Interviewer: What is the target?

Designer: A Planctomycetota protein containing a peptidase S24/S26A/S26B/S26C domain; this sequence may be just one domain of it. The site spans strands, loops and a short helical stretch, mixing charged and hydrophobic side chains.

Interviewer: The target sequence is: MAAMKAGVMVPIINKVAAGYPTDFDDLDYPVGIADDYVRCPDLHDGNAFAVRVVGDSMEPKFCEGDIVVFSPAAEVHNGDDCFIRFSMPHETTFKRVFFEEGDKIHLQARNEKYPPKTVDGKRVNGIYRAVIKFEQL

The starting antibody Fv is: VH: EVKLEESGGGLVQPGGSMKLSCVASRFTFSGKRMNWVRQSPEKGLEWVAQINIKGYYYATHYAESVKGRFTISRDDSKSSVYLQMNNLRAEDTGIYYCTGGHYENWGQGTLVTVSA VL: DIVMTQAAPSVPVTPGESVSISCRSSKSLIDDDDDDDLYWFLQRPGQSPQLLIYRASDRLSGVPDRFSGSGSGTAFTLRISRVEAEDVGVYYCMQDLEKPSTFGAGTKLELK

The predicted pose of the binder on its target:
Amino acid sequence: MAAMKAGVMVPIINKVAAGYPTDFDDLDYPVGIADDYVRCPDLHDGNAFAVRVVGDSMEPKFCEGDIVVFSPAAEVHNGDDCFIRFSMPHETTFKRVFFEEGDKIHLQARNEKYPPKTVDGKRVNGIYRAVIKFEQL
Amino acid sequence: EVKLEESGGGLVQPGGSMKLSCVASRFTFSGKRMNWVRQSPEKGLEWVAQINIKGYYYATHYAESVKGRFTISRDDSKSSVYLQMNNLRAEDTGIYYCTGGHYENWGQGTLVTVSA
Amino acid sequence: DIVMTQAAPSVPVTPGESVSISCRSSKSLIDDDDDDDLYWFLQRPGQSPQLLIYRASDRLSGVPDRFSGSGSGTAFTLRISRVEAEDVGVYYCMQDLEKPSTFGAGTKLELK
């Protein structure tokens, strides 16, 4: 029986040249937008998705072109590497997150050349923890 | 796009209890604050309760008129928000909507009627 | 609690004309980021409320540009240019500066 559980094939939702998508559905694979997948047979999240890292803001841990898998079901803690969706306006980013007083979220690049940013938590539409990385050597 | 669907409303006697559910059909909302808002002819639109995300320990806030009687909760693995309503009164009658934390998404509403 | 006042309970309009709907708050809605924490909604007959405008003047994606918000502090206006039949319904303003979030009583847009 070759039936596989959800989350075994994880869609990659962007190409590096296109940057990160500014909005997407995170329930059921985003219809018609993924050209590539990675296999993650032990991942137990059917809503997992992957992105190709854009830019150098998450260096040295994440380099441009790395493929990072995110799990909506995974718990998020202070300092985790996360893909974040914002609304009003729709934006996305990949940063370390810290939950601050006053319902604020502090976003910190791993690359110290980039200044941190604090945003209003009401803008957040999704926070997804990085759980797997595939890198080109 | 998120779709929210409320359920669990109906007719209940004063002093009774009821639990409302709200399910997202196209979106997990683990990073999204959620609200309940109700609407009645007498009071119009009235915010009822809010629950924050796990990063804020699911902190809750309530309208003064429901504090102590209503409990908001969530199950992020099911993309669901709940409203447990106890000791219901006639003034709680209305259509109950589940909304996102910035009110961008609203469900269709579920009617709660509290009547002897 | 912040009181939101919409003085006009209804506004008649002929299709193709423009209308303005007013909203006042009992307290300034300017937040720590110098944005007004004011929202406008449309509730069409038989439907749930639908967000149109946030931060007093920013249109939600997908909302036609004939809807525009203006004002700051305690006085706000929603303008609807070239009104269409589908614009009929009740318009609500809401503040989310402080809990509890509070709504105006609504202004019904009626075709003449």
């Amino acid at each position: 029986m070759a039936a596989m559980k959800a989350g075994v094939m994880v869609p990659i939702i962007n190409k590096v040249a296109a940057g990160y998508p500014t909005d997407f559905d995170d329930l059921d694979y985003p219809v018609g937008i993924a050209d590539d997948y990675v296999r993650c047979p032990d991942l137990h999240d059917g809503n997992a998705f992957a992105v190709r890292v854009v830019g150098d803001s998450m260096e040295p841990k994440f380099c441009e072109g790395d493929i990072v898998v995110f799990s909506p079901a995974a718990e998020v803690h202070n300092g985790d590497d996360c893909f974040i969706r914002f609304s009003m306006p729709h934006e996305t980013t990949f940063k370390r997150v810290f939950f601050e007083e006053g319902d604020k979220i502090h976003l910190q690049a791993r690359n110290e050349k980039y200044p941190p940013k604090t945003v209003d938590g009401k803008r957040v539409n999704g926070i997804y923890r990085a759980v797997i990385k595939f890198e080109q050597l | 796009e998120v779709k929210l669907e409320e359920s669990g409303g109906g007719l209940v006697q004063p002093g009774g209890s009821m639990k409302l559910s709200c399910v997202a059909s196209r979106f997990t909302f683990s990073g999204k604050r959620m609200n309940w808002v109700r609407q009645s002819p007498e009071k119009g639109l009235e915010w009822v309760a809010q629950i924050n995300i796990k990063g804020y320990y699911y902190a809750t806030h309530y309208a003064e008129s429901v504090k102590g009687r209503f409990t908001i909760s969530r199950d992020d693995s099911k993309s669901s928000v709940y409203l447990q309503m106890n000791n219901l009164r006639a003034e709680d009658t209305g259509i109950y909507y589940c909304t996102g934390g910035h009110y961008e998404n609203w469900g269709q509403g579920t009617l709660v009627t509290v009547s002897a | 609690d912040i009181v939101m006042t919409q003085a006009a309970p209804s506004v008649p309009v002929t299709p193709g004309e423009s209308v303005s709907i007013s909203c006042r708050s009992s307290k300034s809605l300017i937040d720590d980021d110098d944005d007004d924490d004011l929202y406008w909604f449309l509730q069409r007959p038989g439907q749930s409320p639908q967000l149109l405008i946030y931060r007093a003047s920013d249109r939600l994606s997908g909302v036609p540009d004939r809807f525009s918000g203006s004002g700051s502090g305690t006085a706000f206006t929603l303008r609807i240019s070239r009104v269409e039949a589908e614009d009929v319904g009740v318009y609500y303003c809401m503040q989310d500066l402080e809990k509890p979030s509070t709504f105006g009583a609504g202004t019904k847009l009626e075709l003449k």

How should I read the results?

Designer: All structures and shifts in binding come from computation, not measurement. Numbering runs sequentially along each chain rather than by an antibody scheme. Each trial is compared with the parent sequence, the best design up to that point.

Interviewer: True or false: heavy T28R, in CDR-H1, is predicted to strengthen binding.

Designer: False; predicted binding is essentially unchanged, so threonine stays. Arginine keeps the hydrogen bond from its backbone to target D26 and still rests against target P72. It gives up threonine's side-chain hydrogen bond to target D26 and the packing against target D26 and L27, apparently at little net cost.

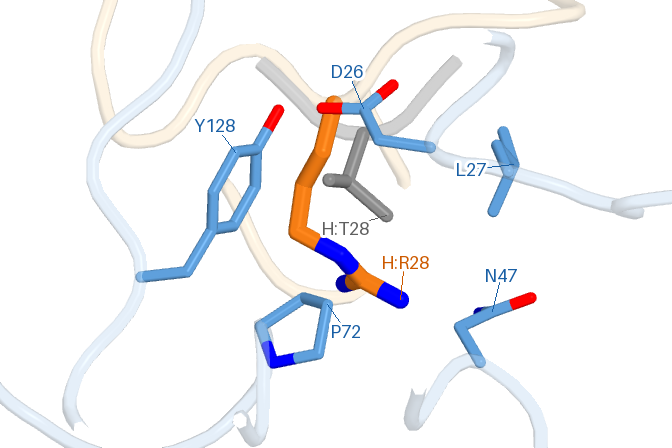
Heavy T28R near target D26, L27 and P72, with the old side chain gray, the new one orange and target residues blue. These views use one predicted model apiece and draw its polar contacts as dashes; the discussion ignores those that don't recur across predictions.

Interviewer: What affinity change is expected for heavy H102E, in CDR-H3?

Designer: A predicted increase, and it joins the parent sequence. Histidine hydrogen-bonds to the backbone of target K122; glutamate instead lies against that lysine, keeping contact with target M88. An acid plausibly suits this positive neighborhood. Heavy S30 also gains hydrogen bonds to the target I127 backbone, which may contribute.

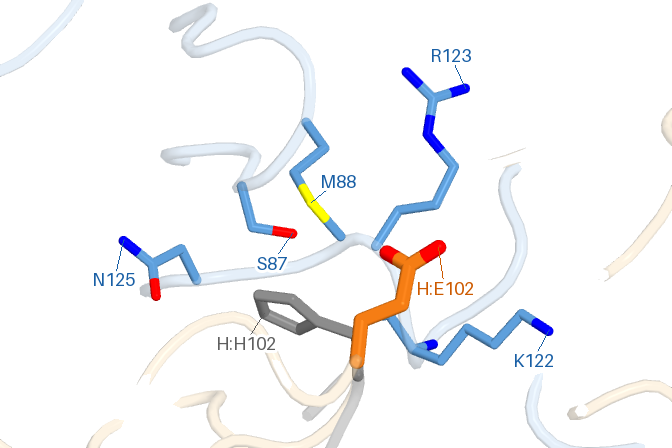
Heavy H102E with target M88, K122 and R123.

Interviewer: Evaluate heavy T28P, S30K and G55N together: better binder, worse or equivalent?

Designer: Better, by prediction, and all three carry forward. Proline trades target D26 and P72 for N125. Lysine leaves target I127 and Y128 to hydrogen-bond with the backbone of target P72, A73 and A74. In CDR-H2, where glycine only grazes target F99, asparagine packs against it and bonds to the target V76 backbone. No single substitution can take the credit.

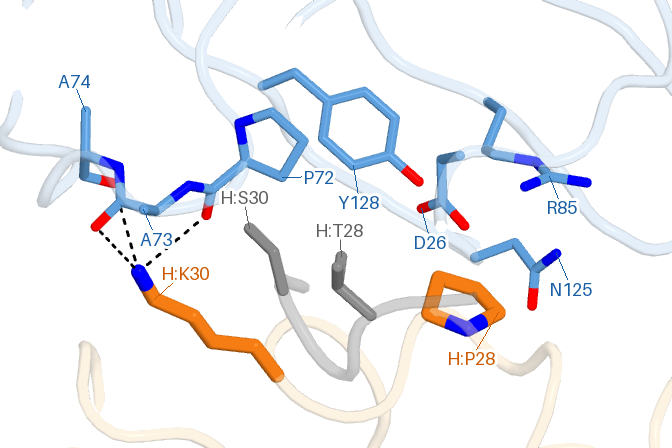
Heavy S30K and T28P with target P72, A73, A74 and N125.

Interviewer: If the parent sequence acquires heavy R33Q, which way would binding move?

Designer: Probably nowhere; the prediction is flat, and arginine stays. Glutamine keeps this CDR-H1 position against target K122 but loses the salt bridge to target D103 and the hydrogen bond to the target G121 backbone. Those links seem to add little.

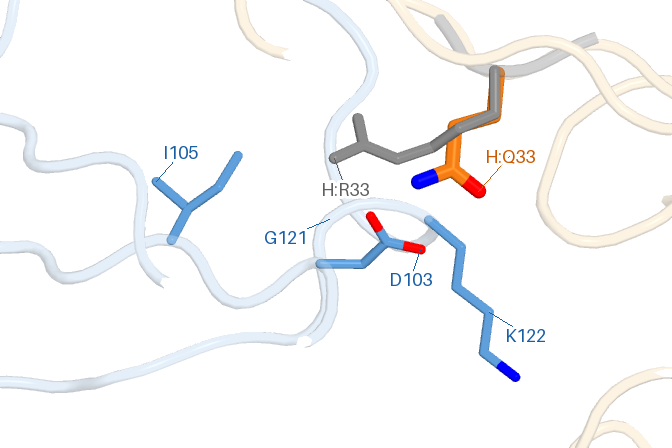
Heavy R33Q with target D103, G121 and K122.

Interviewer: True or false: heavy G31S and R33Q with light D37E strengthen modelled binding.

Designer: True, predicted binding improves, and all three enter the parent sequence. Glycine hardly reaches target V124, whereas serine sits against target G126 and hydrogen-bonds to the target I127 backbone. In CDR-L1, aspartate pairs only with target K122, while the longer glutamate bridges to R123 too. Glutamine again keeps only target K122. Since it is neutral alone, the gain probably involves one or both of the others.

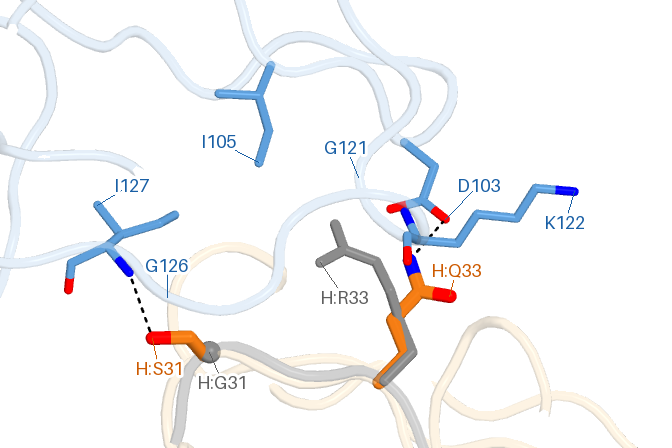
Heavy R33Q and G31S with target D103, K122, G126 and I127.

Interviewer: What is the expected affinity change with heavy R26G, Y56E and E102L?

Designer: A predicted decrease, so they are dropped. The CDR-H2 tyrosine covers target F99, E100 and D103 and bonds to the backbone of target E100 and K104. Glutamate forfeits that and puts a negative charge beside target D103, a plausible penalty. But glycine also loses a salt bridge to target D25, and although leucine retains the CDR-H3 packing, the light chain's salt bridges to target R123 disappear.

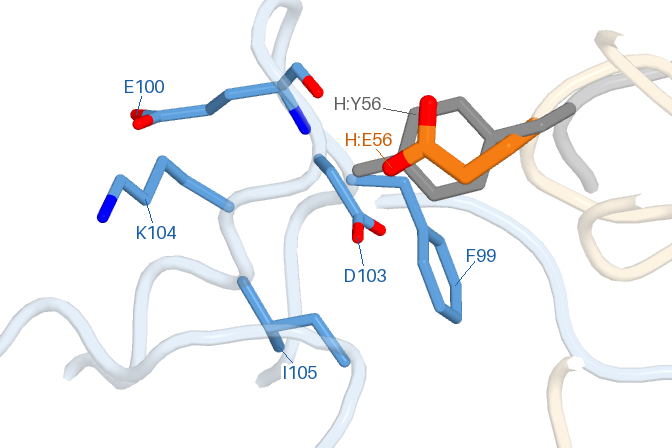
Heavy Y56E with target F99, E100, D103 and K104.

Interviewer: Evaluate heavy G101R with light Y39R and Y54F: better, worse or equivalent?

Designer: A far worse binder in the prediction; none is kept. Heavy G101 and light Y39 only brush target K122, and both arginines put positive charge near it, so repulsion is a likely cause. Light D31 and D35 also lose their bridges to target R123. Phenylalanine preserves the framework tyrosine's contacts with target M88 and P89.

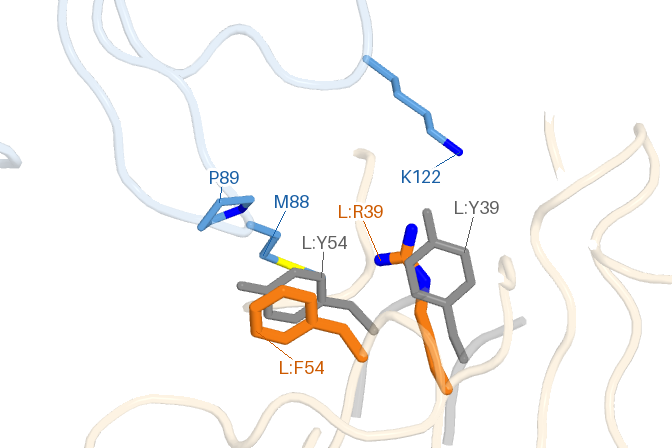
Light Y54F and Y39R with target M88, P89 and K122.

Interviewer: Suppose the parent sequence takes heavy K32S and G101P with light L60A. Where would binding go?

Designer: It is expected to stay level, so the parent sequence stands. Serine replaces lysine's hydrogen bond to target N125 with one to that residue's backbone, and proline adds packing there. Alanine loses leucine's contact with target M88, while heavy E104 gains one. Gains and losses may cancel.

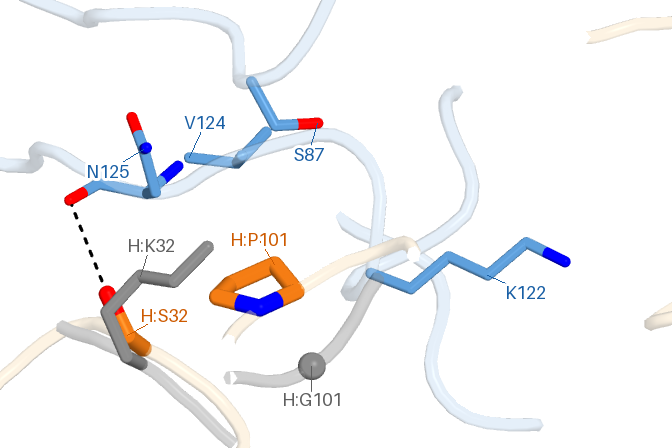
Heavy K32S and G101P with target K122 and N125.

Interviewer: True or false: heavy R26Y, P28I and G101P improve predicted binding.

Designer: False; computed binding hardly changes, and none is adopted. Tyrosine exchanges the salt bridge to target D25 for packing on D26, isoleucine contacts target P72 and Y128 instead of N125, and proline makes only glancing contact. Heavy F27 gains a backbone hydrogen bond to target D26, but heavy S31 and K32 each lose a bond. CDR-H1 seems to have comparable ways of sitting here.

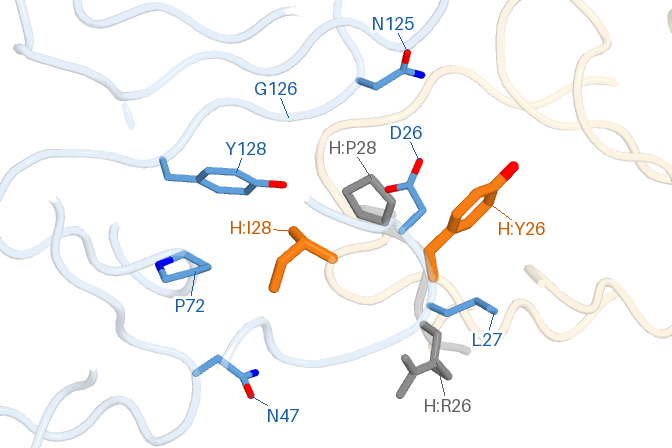
Heavy P28I and R26Y with target D26, P72, N125 and Y128.

Interviewer: What should happen to affinity with heavy G101T plus light D35Y and S61G?

Designer: It is predicted to fall, so these are set aside. Threonine meets target K122 more fully than glycine does, but the new tyrosine loses aspartate's salt bridge to target R123, and light D31 and E37 lose theirs too. Light G61 gives up a faint touch on target H90. Lost charge pairing may contribute, though nothing isolates it.

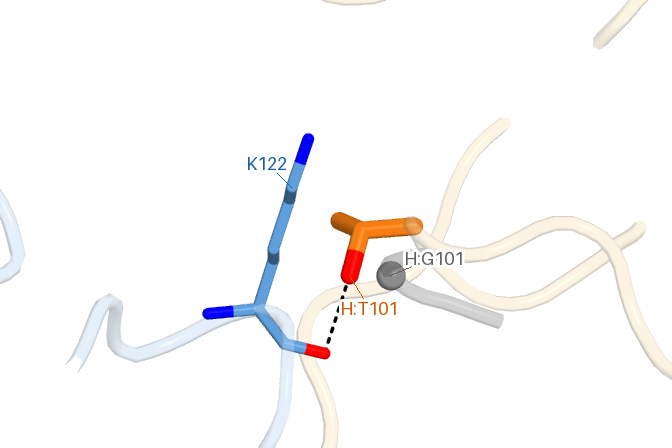
Heavy G101T with target K122.

Interviewer: Judge heavy S31V with light D31G and R55S: better, worse or equivalent?

Designer: Worse, as modelled, and the parent sequence stays. Valine contacts target V124 and N125 but has no hydroxyl for serine's bond to target I127. Light S55 loses arginine's hydrogen bond to the target M88 backbone and its contact with target R123. Light G31 makes no lasting contact, and the salt bridges to target R123 vanish. Any of these losses could matter.

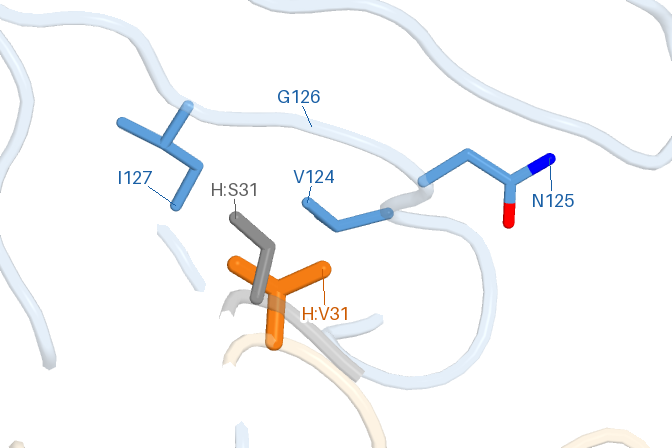
Heavy S31V with target V124, N125, G126 and I127.

Interviewer: Were the parent sequence to acquire heavy F27I with light D35Q and R55Y, how would binding move?

Designer: Most likely not at all, by prediction, so none carries forward. Heavy position 27 has little contact either way. Tyrosine only skims target M88 and R123, heavy S31 shifts its hydrogen bond to target G126, and the salt bridges to target R123 vanish again. Losing them is therefore not always costly. Removing light R55's positive charge beside target R123 might compensate, but the previous trial removes it too, so the contacts don't fully explain the difference.

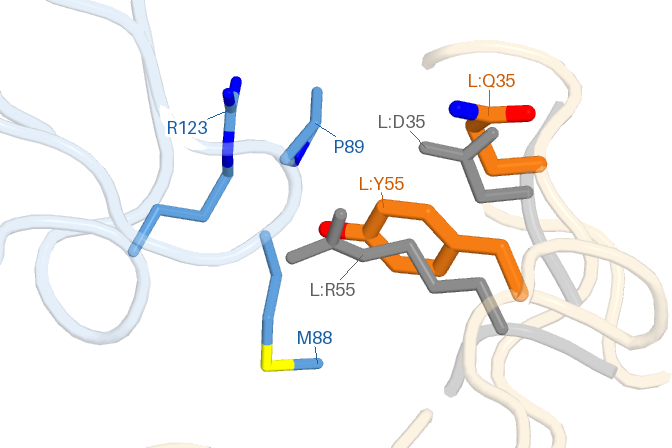
Light R55Y and D35Q with target M88, P89 and R123.

Interviewer: True or false: the framework substitution light Y54M tightens computed binding.

Designer: False; predicted binding weakens, and tyrosine stays. Methionine still touches target M88 but not P89, and heavy E102, light L51 and light L60 all lose contact with target M88. The flat ring may organize this hydrophobic cluster, which fits phenylalanine keeping the same contacts earlier.

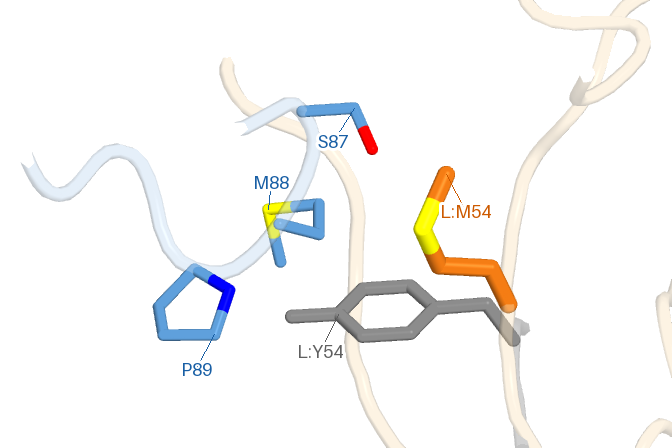
Light Y54M with target S87, M88 and P89.

Interviewer: What affinity change is expected from heavy N52K, K54R and N55M in CDR-H2?

Designer: A computed decrease; none is retained. Lysine turns a hydrogen bond with target D103 into a salt bridge, but arginine loses the salt bridge to target E75. Methionine stays against target F99 while the bond to the target V76 backbone passes to arginine, and heavy Y56 loses its packing on target E100. The larger side chains may fit less well together.

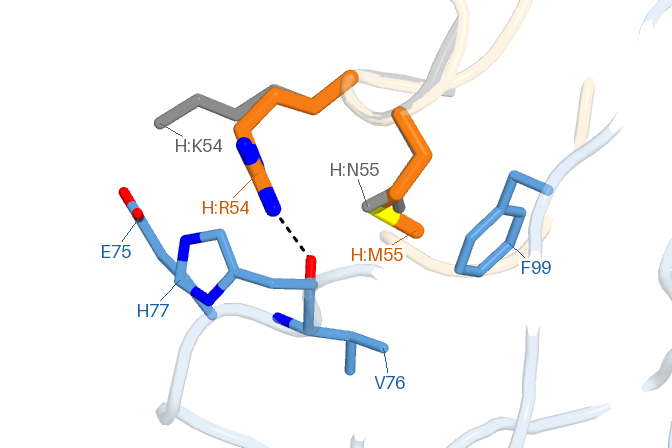
Heavy N55M and K54R with target E75, V76 and F99.

Interviewer: Evaluate heavy K54Q alone: better, worse or equivalent?

Designer: Equivalent in the prediction, so lysine stays. Glutamine scarcely reaches target E75, and the salt bridge is gone. That suggests losing this bridge alone doesn't explain the preceding result.

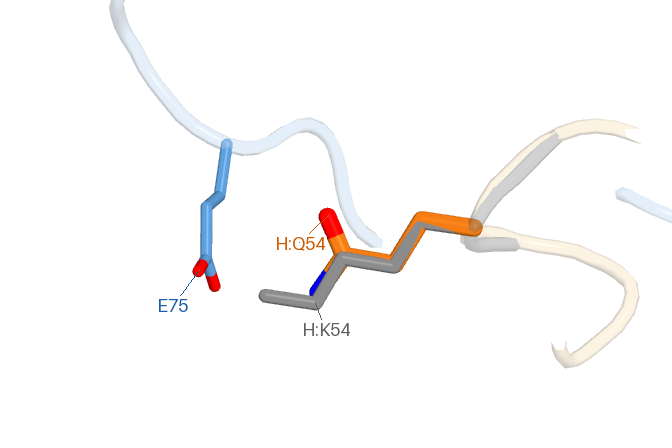
Heavy K54Q with target E75.

Interviewer: Which design comes out best?

Designer: The one carrying heavy T28P, S30K, G31S, R33Q, G55N and H102E with light D37E. It is predicted to bind far better than the start, and its interface is modelled with confidence. Its sequence is: VH: EVKLEESGGGLVQPGGSMKLSCVASRFPFKSKQMNWVRQSPEKGLEWVAQINIKNYYYATHYAESVKGRFTISRDDSKSSVYLQMNNLRAEDTGIYYCTGGEYENWGQGTLVTVSA VL: DIVMTQAAPSVPVTPGESVSISCRSSKSLIDDDDDDELYWFLQRPGQSPQLLIYRASDRLSGVPDRFSGSGSGTAFTLRISRVEAEDVGVYYCMQDLEKPSTFGAGTKLELK

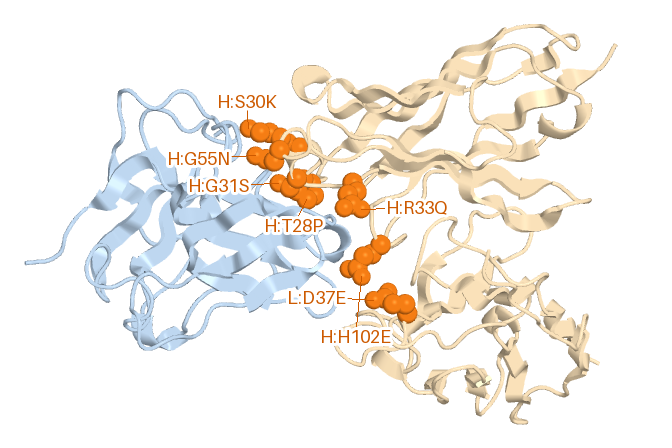
The whole final complex, with the target pale blue, the binder pale orange and side chains that differ from the start as orange spheres.

Interviewer: What does this target want from a binder?

Designer: The predictions favor acids around target K122 and R123, notably heavy E102 alongside light E37 and D96, though the bridges to R123 can sometimes be spared. They favor an aromatic ring at light 54 against target M88 and P89. On evidence from combined substitutions, they also favor tyrosine at heavy 56 over target F99, and side chains that hydrogen-bond to the target's backbone: heavy K30, S31 and N55. Heavy 28, 33 and 54 tolerate some variation.

They disfavor methionine at light 54 and, again judging from combinations, added positive charge near target K122, an acid beside target D103, valine at heavy 31, and enlarging several CDR-H2 side chains at once.